The target is a DUF5619 domain-containing protein from Archaeoglobales.

Target sequence: MEVEVKIKDYEIDFEKATSLANSIASNFGEAMLLSWCDYKRGVRNPDVECCGENSWEIYAKNRGGNLKIKINEDYAFMFRIQ

Starting antibody Fv, with VH and VL each numbered sequentially: VH: QVQLQESGPGLVKPSETLSLTCTVSGGSMKSRRQLFGWIRQPPGKGLEWIGSIYTVGYAFYNPSLKSRVTISVDTSKNQFSLKMNSMTAADTAVYYCARNGRLRIDGDGGFAGEAFAYWGQGTLVTVSS VL: QSALTQPPSVSGAPGQRVAISCTGSSALIGDANDVHWYQQLPRTAPKLLIYGNKYRPSGVPDRFSGSQSGTSASLVITGLQPEDEADYFCQSYDLSLQVTVFGTGTKVTVL

A model of the two together, with the target as the first chain:
């Protein structure tokens, strides 16, 4: 499942993007954040050396990640929803 | 070889602000995915994580300390810093700076980025009236 | 607040096996978390001993091993040596809160 959010005329930072992603995810069940990527600054968590540039997403999927939330092409978050 | 060194005052008065700097040598702070941390240890007690910062400036804090802690990074000087307001005697501790390692986990992409592979020697900060 | 609990102390004679437990909530130790271990010799900085539950950095002897099952992780020292007398800390990362948590620490005494 993937949710894409487009926000116009407002520059959202990582902290606000994280809060928004958590709020959206909570509408689908009990949500656990597994991984994220900041495409704007080139930072991801976890920062693992396998699986190419999508390693953060593969990491989450291998651990039950079933919801991806994208914000303004700048941020993406992987959650496990139960 | 990456080396970290803490610097700052060893004595701080109650209610004043602690400022510490960690200087990183033997490597560059130019990788966006390097993570730097501040960890403290009261005498005879365990380790307490204060916070961490990525080189791009994303900082994360221990919730119990967040209201009075700021961590910042200056990549041009190969330094990151800790500022902690409203110091009390309970804040007397050895303060360590640390950096993550690029630690390989075969075939699975583990969560090794939060492991601190490099540590400074530590600096004792005493809060005394 | 999240906590990782370790026994305060364990002891063994040289050559013996000791094990150190690290227990926490499913938010700290489970499917989504890896556990790391640090050795702290007296009056020195911590040293990374085990990462990713079971992997040893270069230079760490193979008598140190780690494992994780359920909400518990374990560090095992076989062939205990006098130089292993130190404090040992586990560490994990709470992904939901994006915080690092260290365990309460275990003092290993070599008899």

All structures and binding changes described here are computational predictions, not experimental observations.

## Trial 1: CDR-L1

What does VL p.Asp31Met do? It leaves predicted binding about the same. An acid becomes a flexible hydrophobic residue, but the starting design has no reliable placement on the target, so there are no contacts to compare. The starting design remains the parent sequence, on which new mutations are made.

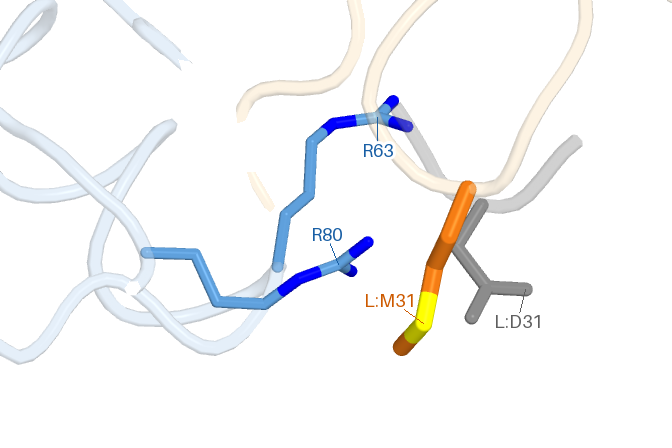
VL p.Asp31Met, with the old side chain in gray, the new one in orange, and target Arg63 and Arg80 in blue. These views use one predicted model apiece and draw its polar contacts as dashes; the text counts only contacts that most of the models share.

## Trial 2: CDR-H3

How does VH p.Phe111Asp fare? It ranks worse than the parent sequence. An aromatic ring gives way to a small, negative side chain, but neither design docks clearly enough to show why that matters.

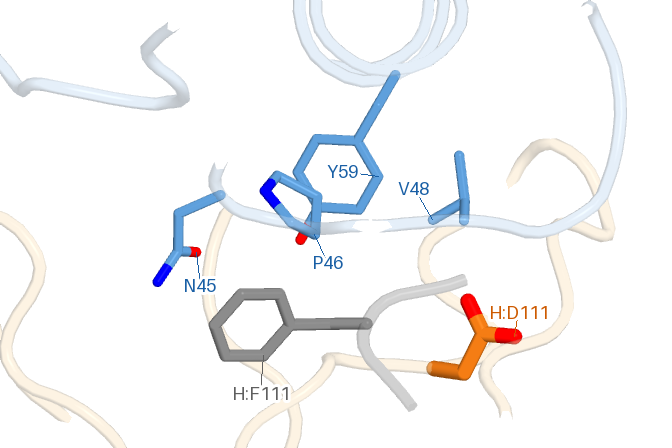
VH p.Phe111Asp with target Asn45, Pro46, Val48 and Tyr59.

## Trial 3: CDR-H3 and CDR-L3

What comes of VH p.Phe111Leu + VH p.Gly113Asp + VL p.Ser96Glu? The variant is a poorer predicted binder. It loses a ring and gains two acids, and with its position uncertain, no contact explains the decline.

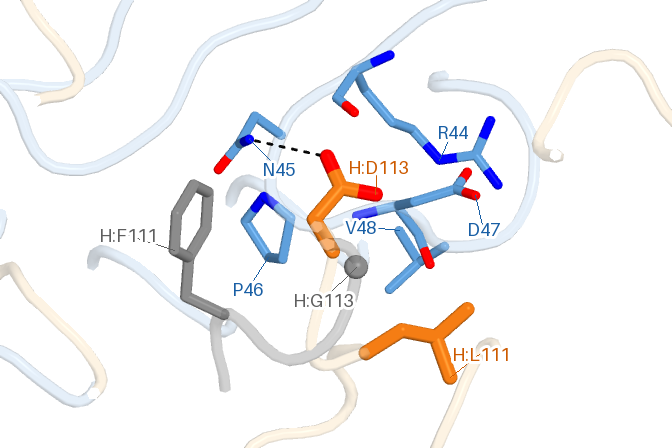
VH p.Phe111Leu + VH p.Gly113Asp with target Arg44 through Val48, the parent overlaid on the variant's pose.

## Trial 4: Three loops

What about VH p.Gly113Leu + VH p.Glu114Asp + VL p.Asp31Glu + VL p.Leu95Thr? The set is predicted to be harmful. It adds bulk and shortens an acid in CDR-H3, lengthens an acid in CDR-L1, and makes CDR-L3 more polar. The binding mode stays unresolved, and no single mutation can be blamed.

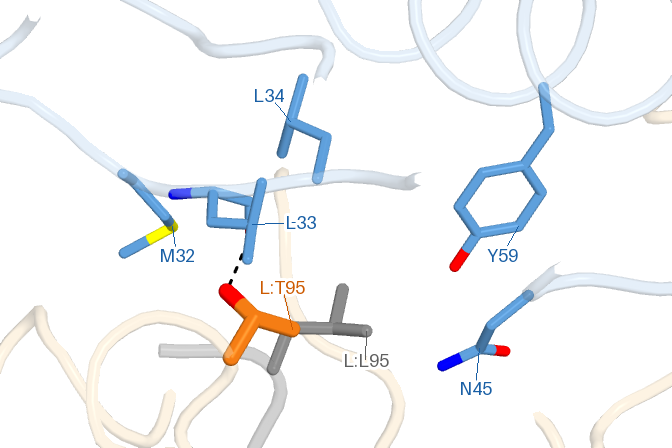
VL p.Leu95Thr with target Met32, Leu33, Leu34, Asn45 and Tyr59.

## Trial 5: Two arginines and CDR-L3

How does VH p.Arg32Thr + VH p.Arg102Ser + VL p.Tyr93Phe + VL p.Leu95Ile compare? It ranks about level with the parent sequence and is not kept. CDR-H1 and CDR-H3 each lose a positive charge, and CDR-L3 changes conservatively. There is still no dependable interface to interpret.

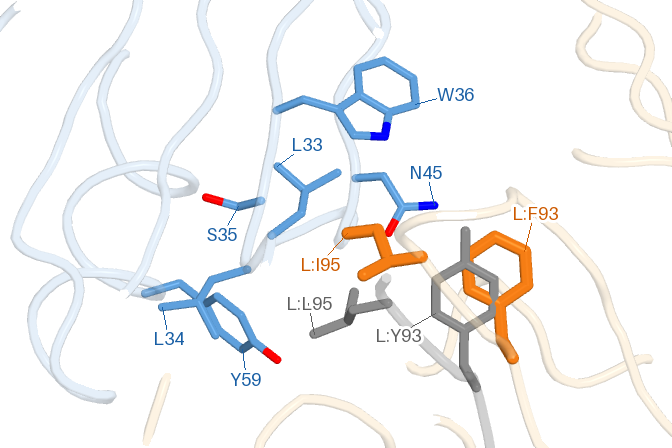
VL p.Tyr93Phe + VL p.Leu95Ile with target Leu33 through Trp36, Asn45 and Tyr59.

## Trial 6: Aromatic side chains

What follows from VH p.Tyr58Gly + VH p.Phe60Glu + VL p.Leu95Tyr? The variant is predicted to bind worse. CDR-H2 gives up two rings while CDR-L3 gains one, but the docking is too uncertain to supply a reason.

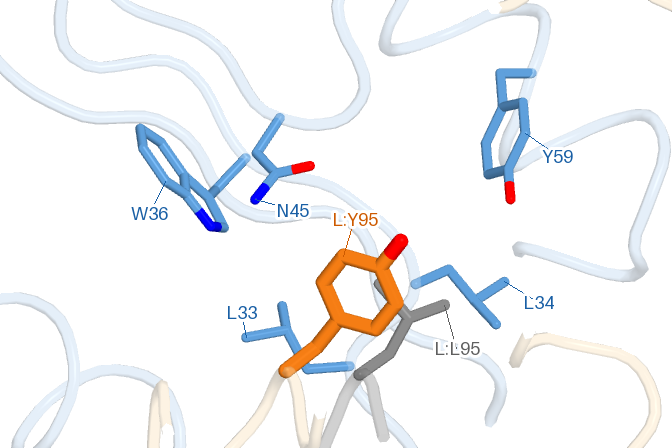
VL p.Leu95Tyr with target Leu33, Leu34, Trp36, Asn45 and Tyr59.

## Trial 7: CDR-H2

What is the effect of VH p.Val56Trp? It is predicted to be harmless, with no clear gain. The much larger side chain does not settle the antibody on the target, and the starting design remains the parent sequence.

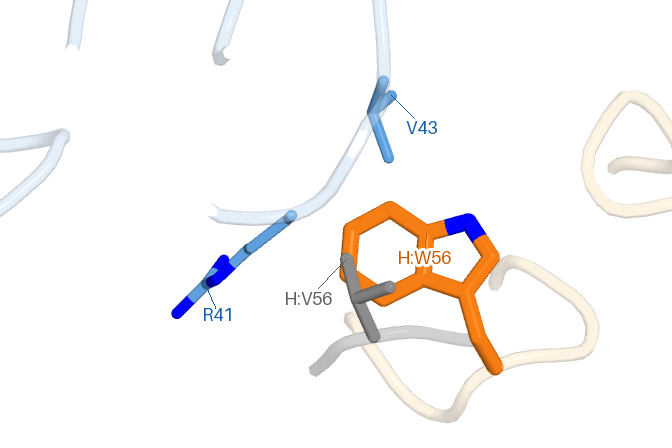
VH p.Val56Trp with target Arg41 and Val43.

## Trial 8: A CDR-H3 glycine

How does VH p.Gly110His fare? The variant is predicted to bind better and becomes the parent sequence. The glycine version has no reliable placement, whereas VH His110 rests against target Pro46, Val48 and Tyr59. Its ring offers a surface that glycine lacks, which probably helps seat the loop on this largely hydrophobic patch.

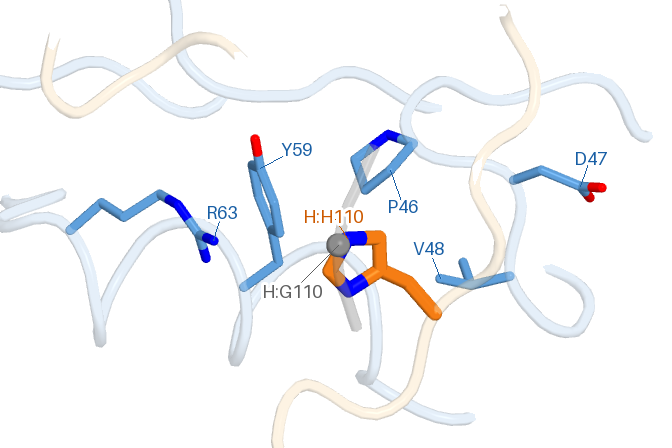
VH p.Gly110His with target Pro46, Val48 and Tyr59, the glycine version overlaid on the variant's pose.

## Trial 9: Three ring substitutions

What does VH p.Phe111His + VL p.Asp34Tyr + VL p.Leu95Trp do? It ranks worse. In the parent sequence, VH Phe111 lies against target Asp47, their backbones hydrogen bonded, while VL Asp34 has no lasting contact. VL Leu95 nestles among target Leu33, Leu34, Trp36 and Asn45. The variant no longer docks clearly. Tryptophan may be too large for the leucine's site, although its effect is not isolated.

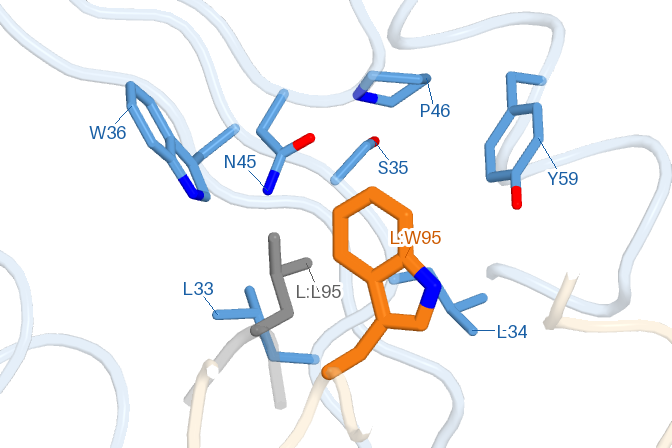
VL p.Leu95Trp with target Leu33, Leu34, Trp36 and Asn45.

## Trial 10: A CDR-H3 alanine

What about VH p.Ala112Val? It is predicted to be harmful and is set aside. The alanine has no persistent target contact, yet with valine the antibody's placement becomes uncertain. The contacts do not explain this result.

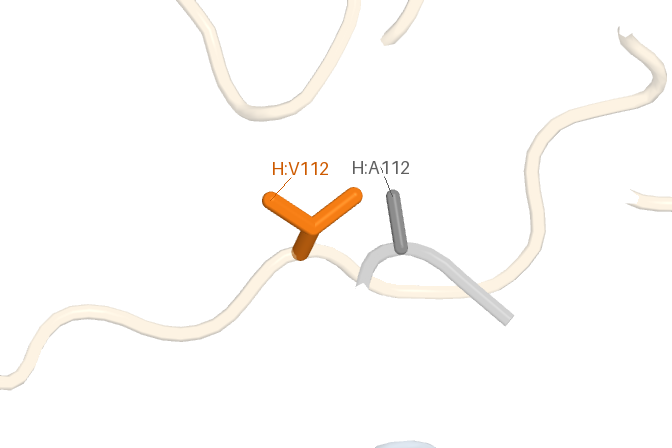
VH p.Ala112Val overlaid on the parent's pose, with no target residue near enough to draw.

## Trial 11: Changes in charge

What comes of VH p.Arg32Tyr + VH p.Arg33Tyr + VH p.Val56Asp + VL p.Asp31Gln? The variant is a far poorer predicted binder. In the parent sequence, VH Arg32 hydrogen bonds to the backbone of target Arg41. VH Arg33 forms a salt bridge with target Glu49, though it also sits near the like charge of target Arg44. VH Val56 touches target Arg41 and Val43, and VL Asp31 pairs with target Arg80.

The mutations remove the binder's charge from both salt bridges and put an acid at a packing position. Any of these changes could explain why the variant has no clear binding mode.

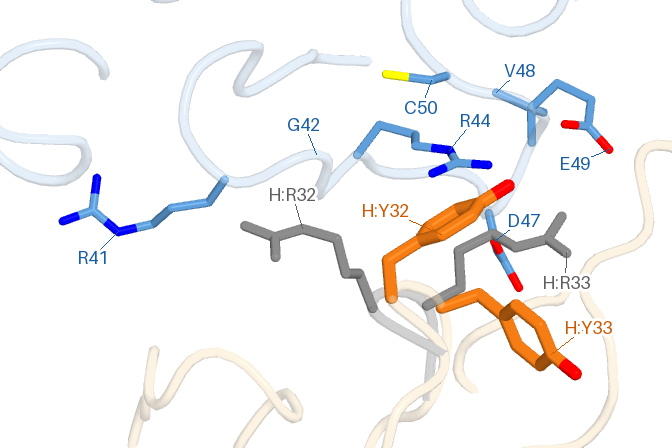
VH p.Arg32Tyr + VH p.Arg33Tyr overlaid on the parent's pose, with target Arg41, Arg44, Asp47 and Glu49.

## Trial 12: CDR-H2 and CDR-L3

How does VH p.Tyr54Lys + VH p.Val56Tyr + VL p.Tyr93Asn compare? It ranks far worse. In the parent sequence, VH Tyr54 and Val56 both lean on target Val43, while VL Tyr93 only grazes target Asn45. The variant cannot be placed reliably. Lysine may be a poor substitute for a ring beside a hydrophobic valine, but the other mutations could also contribute.

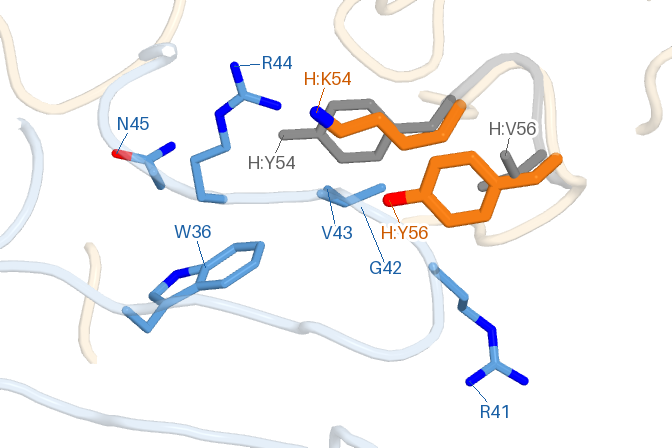
VH p.Tyr54Lys + VH p.Val56Tyr overlaid on the parent's pose, with target Trp36 and Arg41 through Asn45.

## Trial 13: CDR-H2, CDR-H3 and CDR-L1

What follows from VH p.Tyr54Leu + VH p.Gly109Pro + VL p.Ser26His? The variant is predicted to bind far worse. It gives up the VH Tyr54 ring that meets target Val43, and its docking is uncertain. Before mutation, VH Gly109 and VL Ser26 merely brush target Val48 and Met32, respectively. A second large decline involving VH Tyr54 suggests that the tyrosine matters, though proline could also distort CDR-H3.

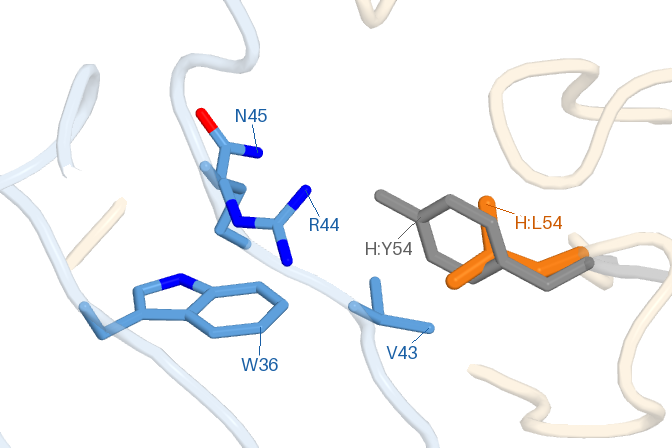
VH p.Tyr54Leu with target Trp36, Val43, Arg44 and Asn45.

## Trial 14: Aliphatic side chains

What does VH p.Tyr58Leu + VH p.Arg102Val + VH p.Ala112Val do? The set is predicted to be helpful, and all three mutations enter the parent sequence. VH Leu58 keeps the tyrosine's contacts with target Phe14 and Arg41 and adds target Trp36, which VH Phe60 now reaches too. VH Arg32 loses its hydrogen bond to the backbone of target Arg41.

VH positions 102 and 112 have no lasting target contact before or after. A closer CDR-H2 fit is therefore a plausible cause, though unproven. VH p.Ala112Val ranks worse alone, so it is either outweighed here or acts differently in this company.

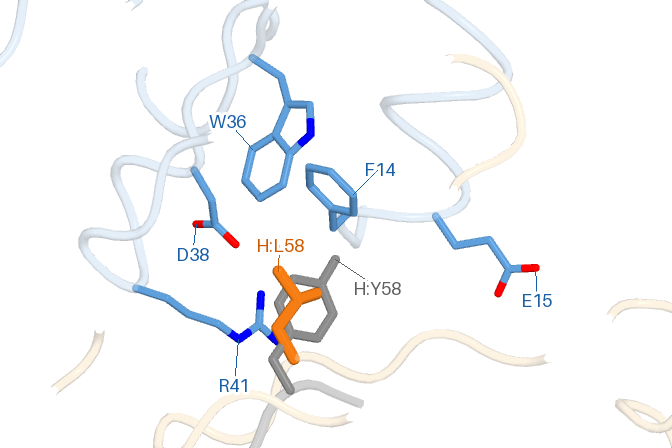
VH p.Tyr58Leu with target Phe14, Trp36 and Arg41.

## Trial 15: Polar side chains

What about VH p.Phe111Asp + VL p.Gly30Asn + VL p.Ser96Asn + VL p.Thr100Gln? The variant is a far better predicted binder and becomes the parent sequence. VL Ser96 only skims target Thr18, Asn22 and Leu33. Asparagine there hydrogen bonds to target Asn22 and the backbone of target Ala31 and Leu33, and fits against target Met32 and Leu33. Its amide reaches farther than serine's hydroxyl and can both donate and accept, which likely suits this strand's backbone.

VL Asn30 adds a contact with target Met32, while VL position 100 stays unengaged. VH position 111 trades faint contacts with target Asp47 and Val48 for faint ones with Pro46 and Tyr59. Elsewhere, VH Arg33 gains a hydrogen bond to the backbone of target Asp47, VH Tyr54 meets target Trp36, and VH Val56 meets target Val43. VL Asn96 is the likeliest contributor, but it is not tested alone. VH p.Phe111Asp, which ranks worse in trial 2, may simply be carried along.

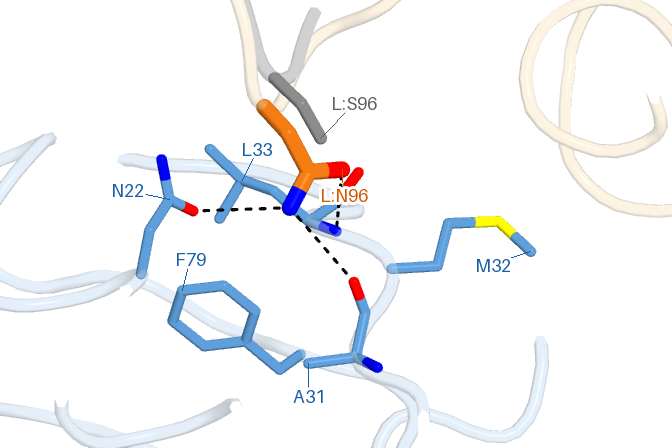
VL p.Ser96Asn with target Asn22, Ala31, Met32, Leu33 and Phe79.

## Trial 16: A CDR-H2 leucine

What is the effect of VH p.Leu58Trp? It ranks far worse. Tryptophan retains the leucine's contacts with target Phe14, Trp36 and Arg41 and also reaches Val43. However, VH Phe60 loses target Phe14 and Trp36, and VH Arg33 loses its hydrogen bond to target Asp47. The bulky ring seems to displace its neighbor, a cost that new contacts here and elsewhere do not repay.

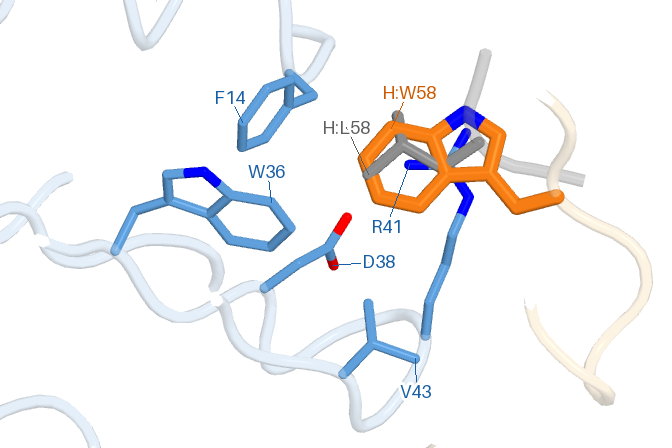
VH p.Leu58Trp with target Phe14, Trp36, Arg41 and Val43.

## Trial 17: CDR-H3, CDR-L2 and CDR-L3

How does VH p.Ile105Leu + VH p.Asp106Gly + VL p.Tyr55Lys + VL p.Gln98Asn fare? It is predicted to bind far worse. VH Ile105 lies against target Val48 and Cys51, whereas leucine holds neither. VL position 98 exchanges contact with target Phe14 for a hydrogen bond to target Trp36. The other two positions have no stable contact in either design.

VH Val56 also leaves target Val43, and hydrogen bonds from VH Arg33 and VL Asn96 to the backbone of target Asp47 and Ala31 disappear. Such scattered losses suggest that the interface shifts, without showing which mutation is responsible.

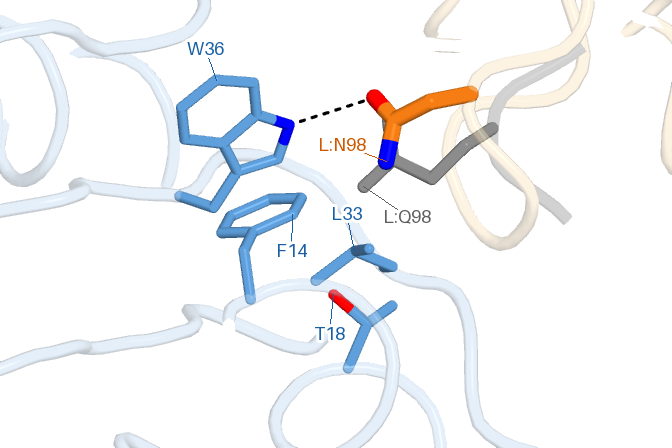
VL p.Gln98Asn with target Phe14, Thr18, Leu33 and Trp36.

## The resulting design

The best design comes from trial 15 and also carries the mutations of trials 8 and 14. It ranks far better than the start and has a confidently predicted interface.

Final sequence: VH: QVQLQESGPGLVKPSETLSLTCTVSGGSMKSRRQLFGWIRQPPGKGLEWIGSIYTVGLAFYNPSLKSRVTISVDTSKNQFSLKMNSMTAADTAVYYCARNGVLRIDGDGHDVGEAFAYWGQGTLVTVSS VL: QSALTQPPSVSGAPGQRVAISCTGSSALINDANDVHWYQQLPRTAPKLLIYGNKYRPSGVPDRFSGSQSGTSASLVITGLQPEDEADYFCQSYDLNLQVQVFGTGTKVTVL

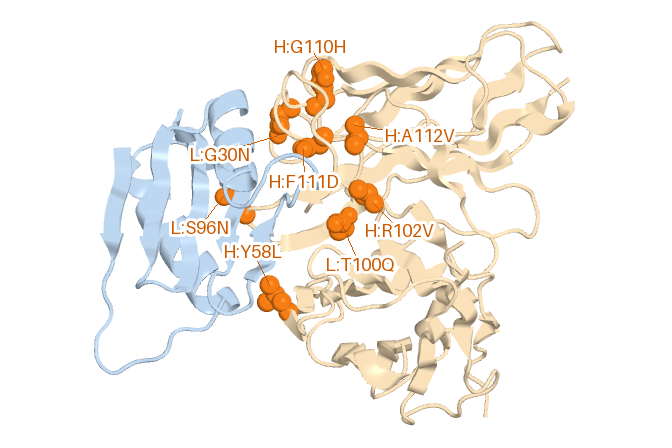
The final complex, with the target in pale blue, the binder in pale orange, and side chains that differ from the start as orange spheres.

## What this target wants

The predictions favor well-fitted hydrophobic contact around target Phe14, Trp36 and Val43. CDR-H2 supplies it with aromatic VH Tyr54 and Phe60 and aliphatic VH Val56 and Leu58, while VL Leu95 covers target Leu33, Leu34 and Trp36. Beside it, they favor an amide at VL position 96 that can hydrogen bond to target Asn22 and the nearby strand backbone.

Along the target loop from Pro46 to Cys51, the favored design uses aliphatic VH Leu103 and Ile105. Histidine at VH position 110 is the only mutation predicted to help on its own, although it is not among the final design's main contacts. Salt bridges complete the interface: VH Arg33, VH Arg104, VH Lys66 and VL Asp31 pair with target Asp47, Glu49, Glu15 and Arg80, respectively.

The clearest thing to avoid is tryptophan at VH position 58. Less certainly, because the mutations come in groups, the predictions also disfavor replacing VH Tyr54 or Ile105, putting a large ring at VL position 95, and removing the charges that pair with the target.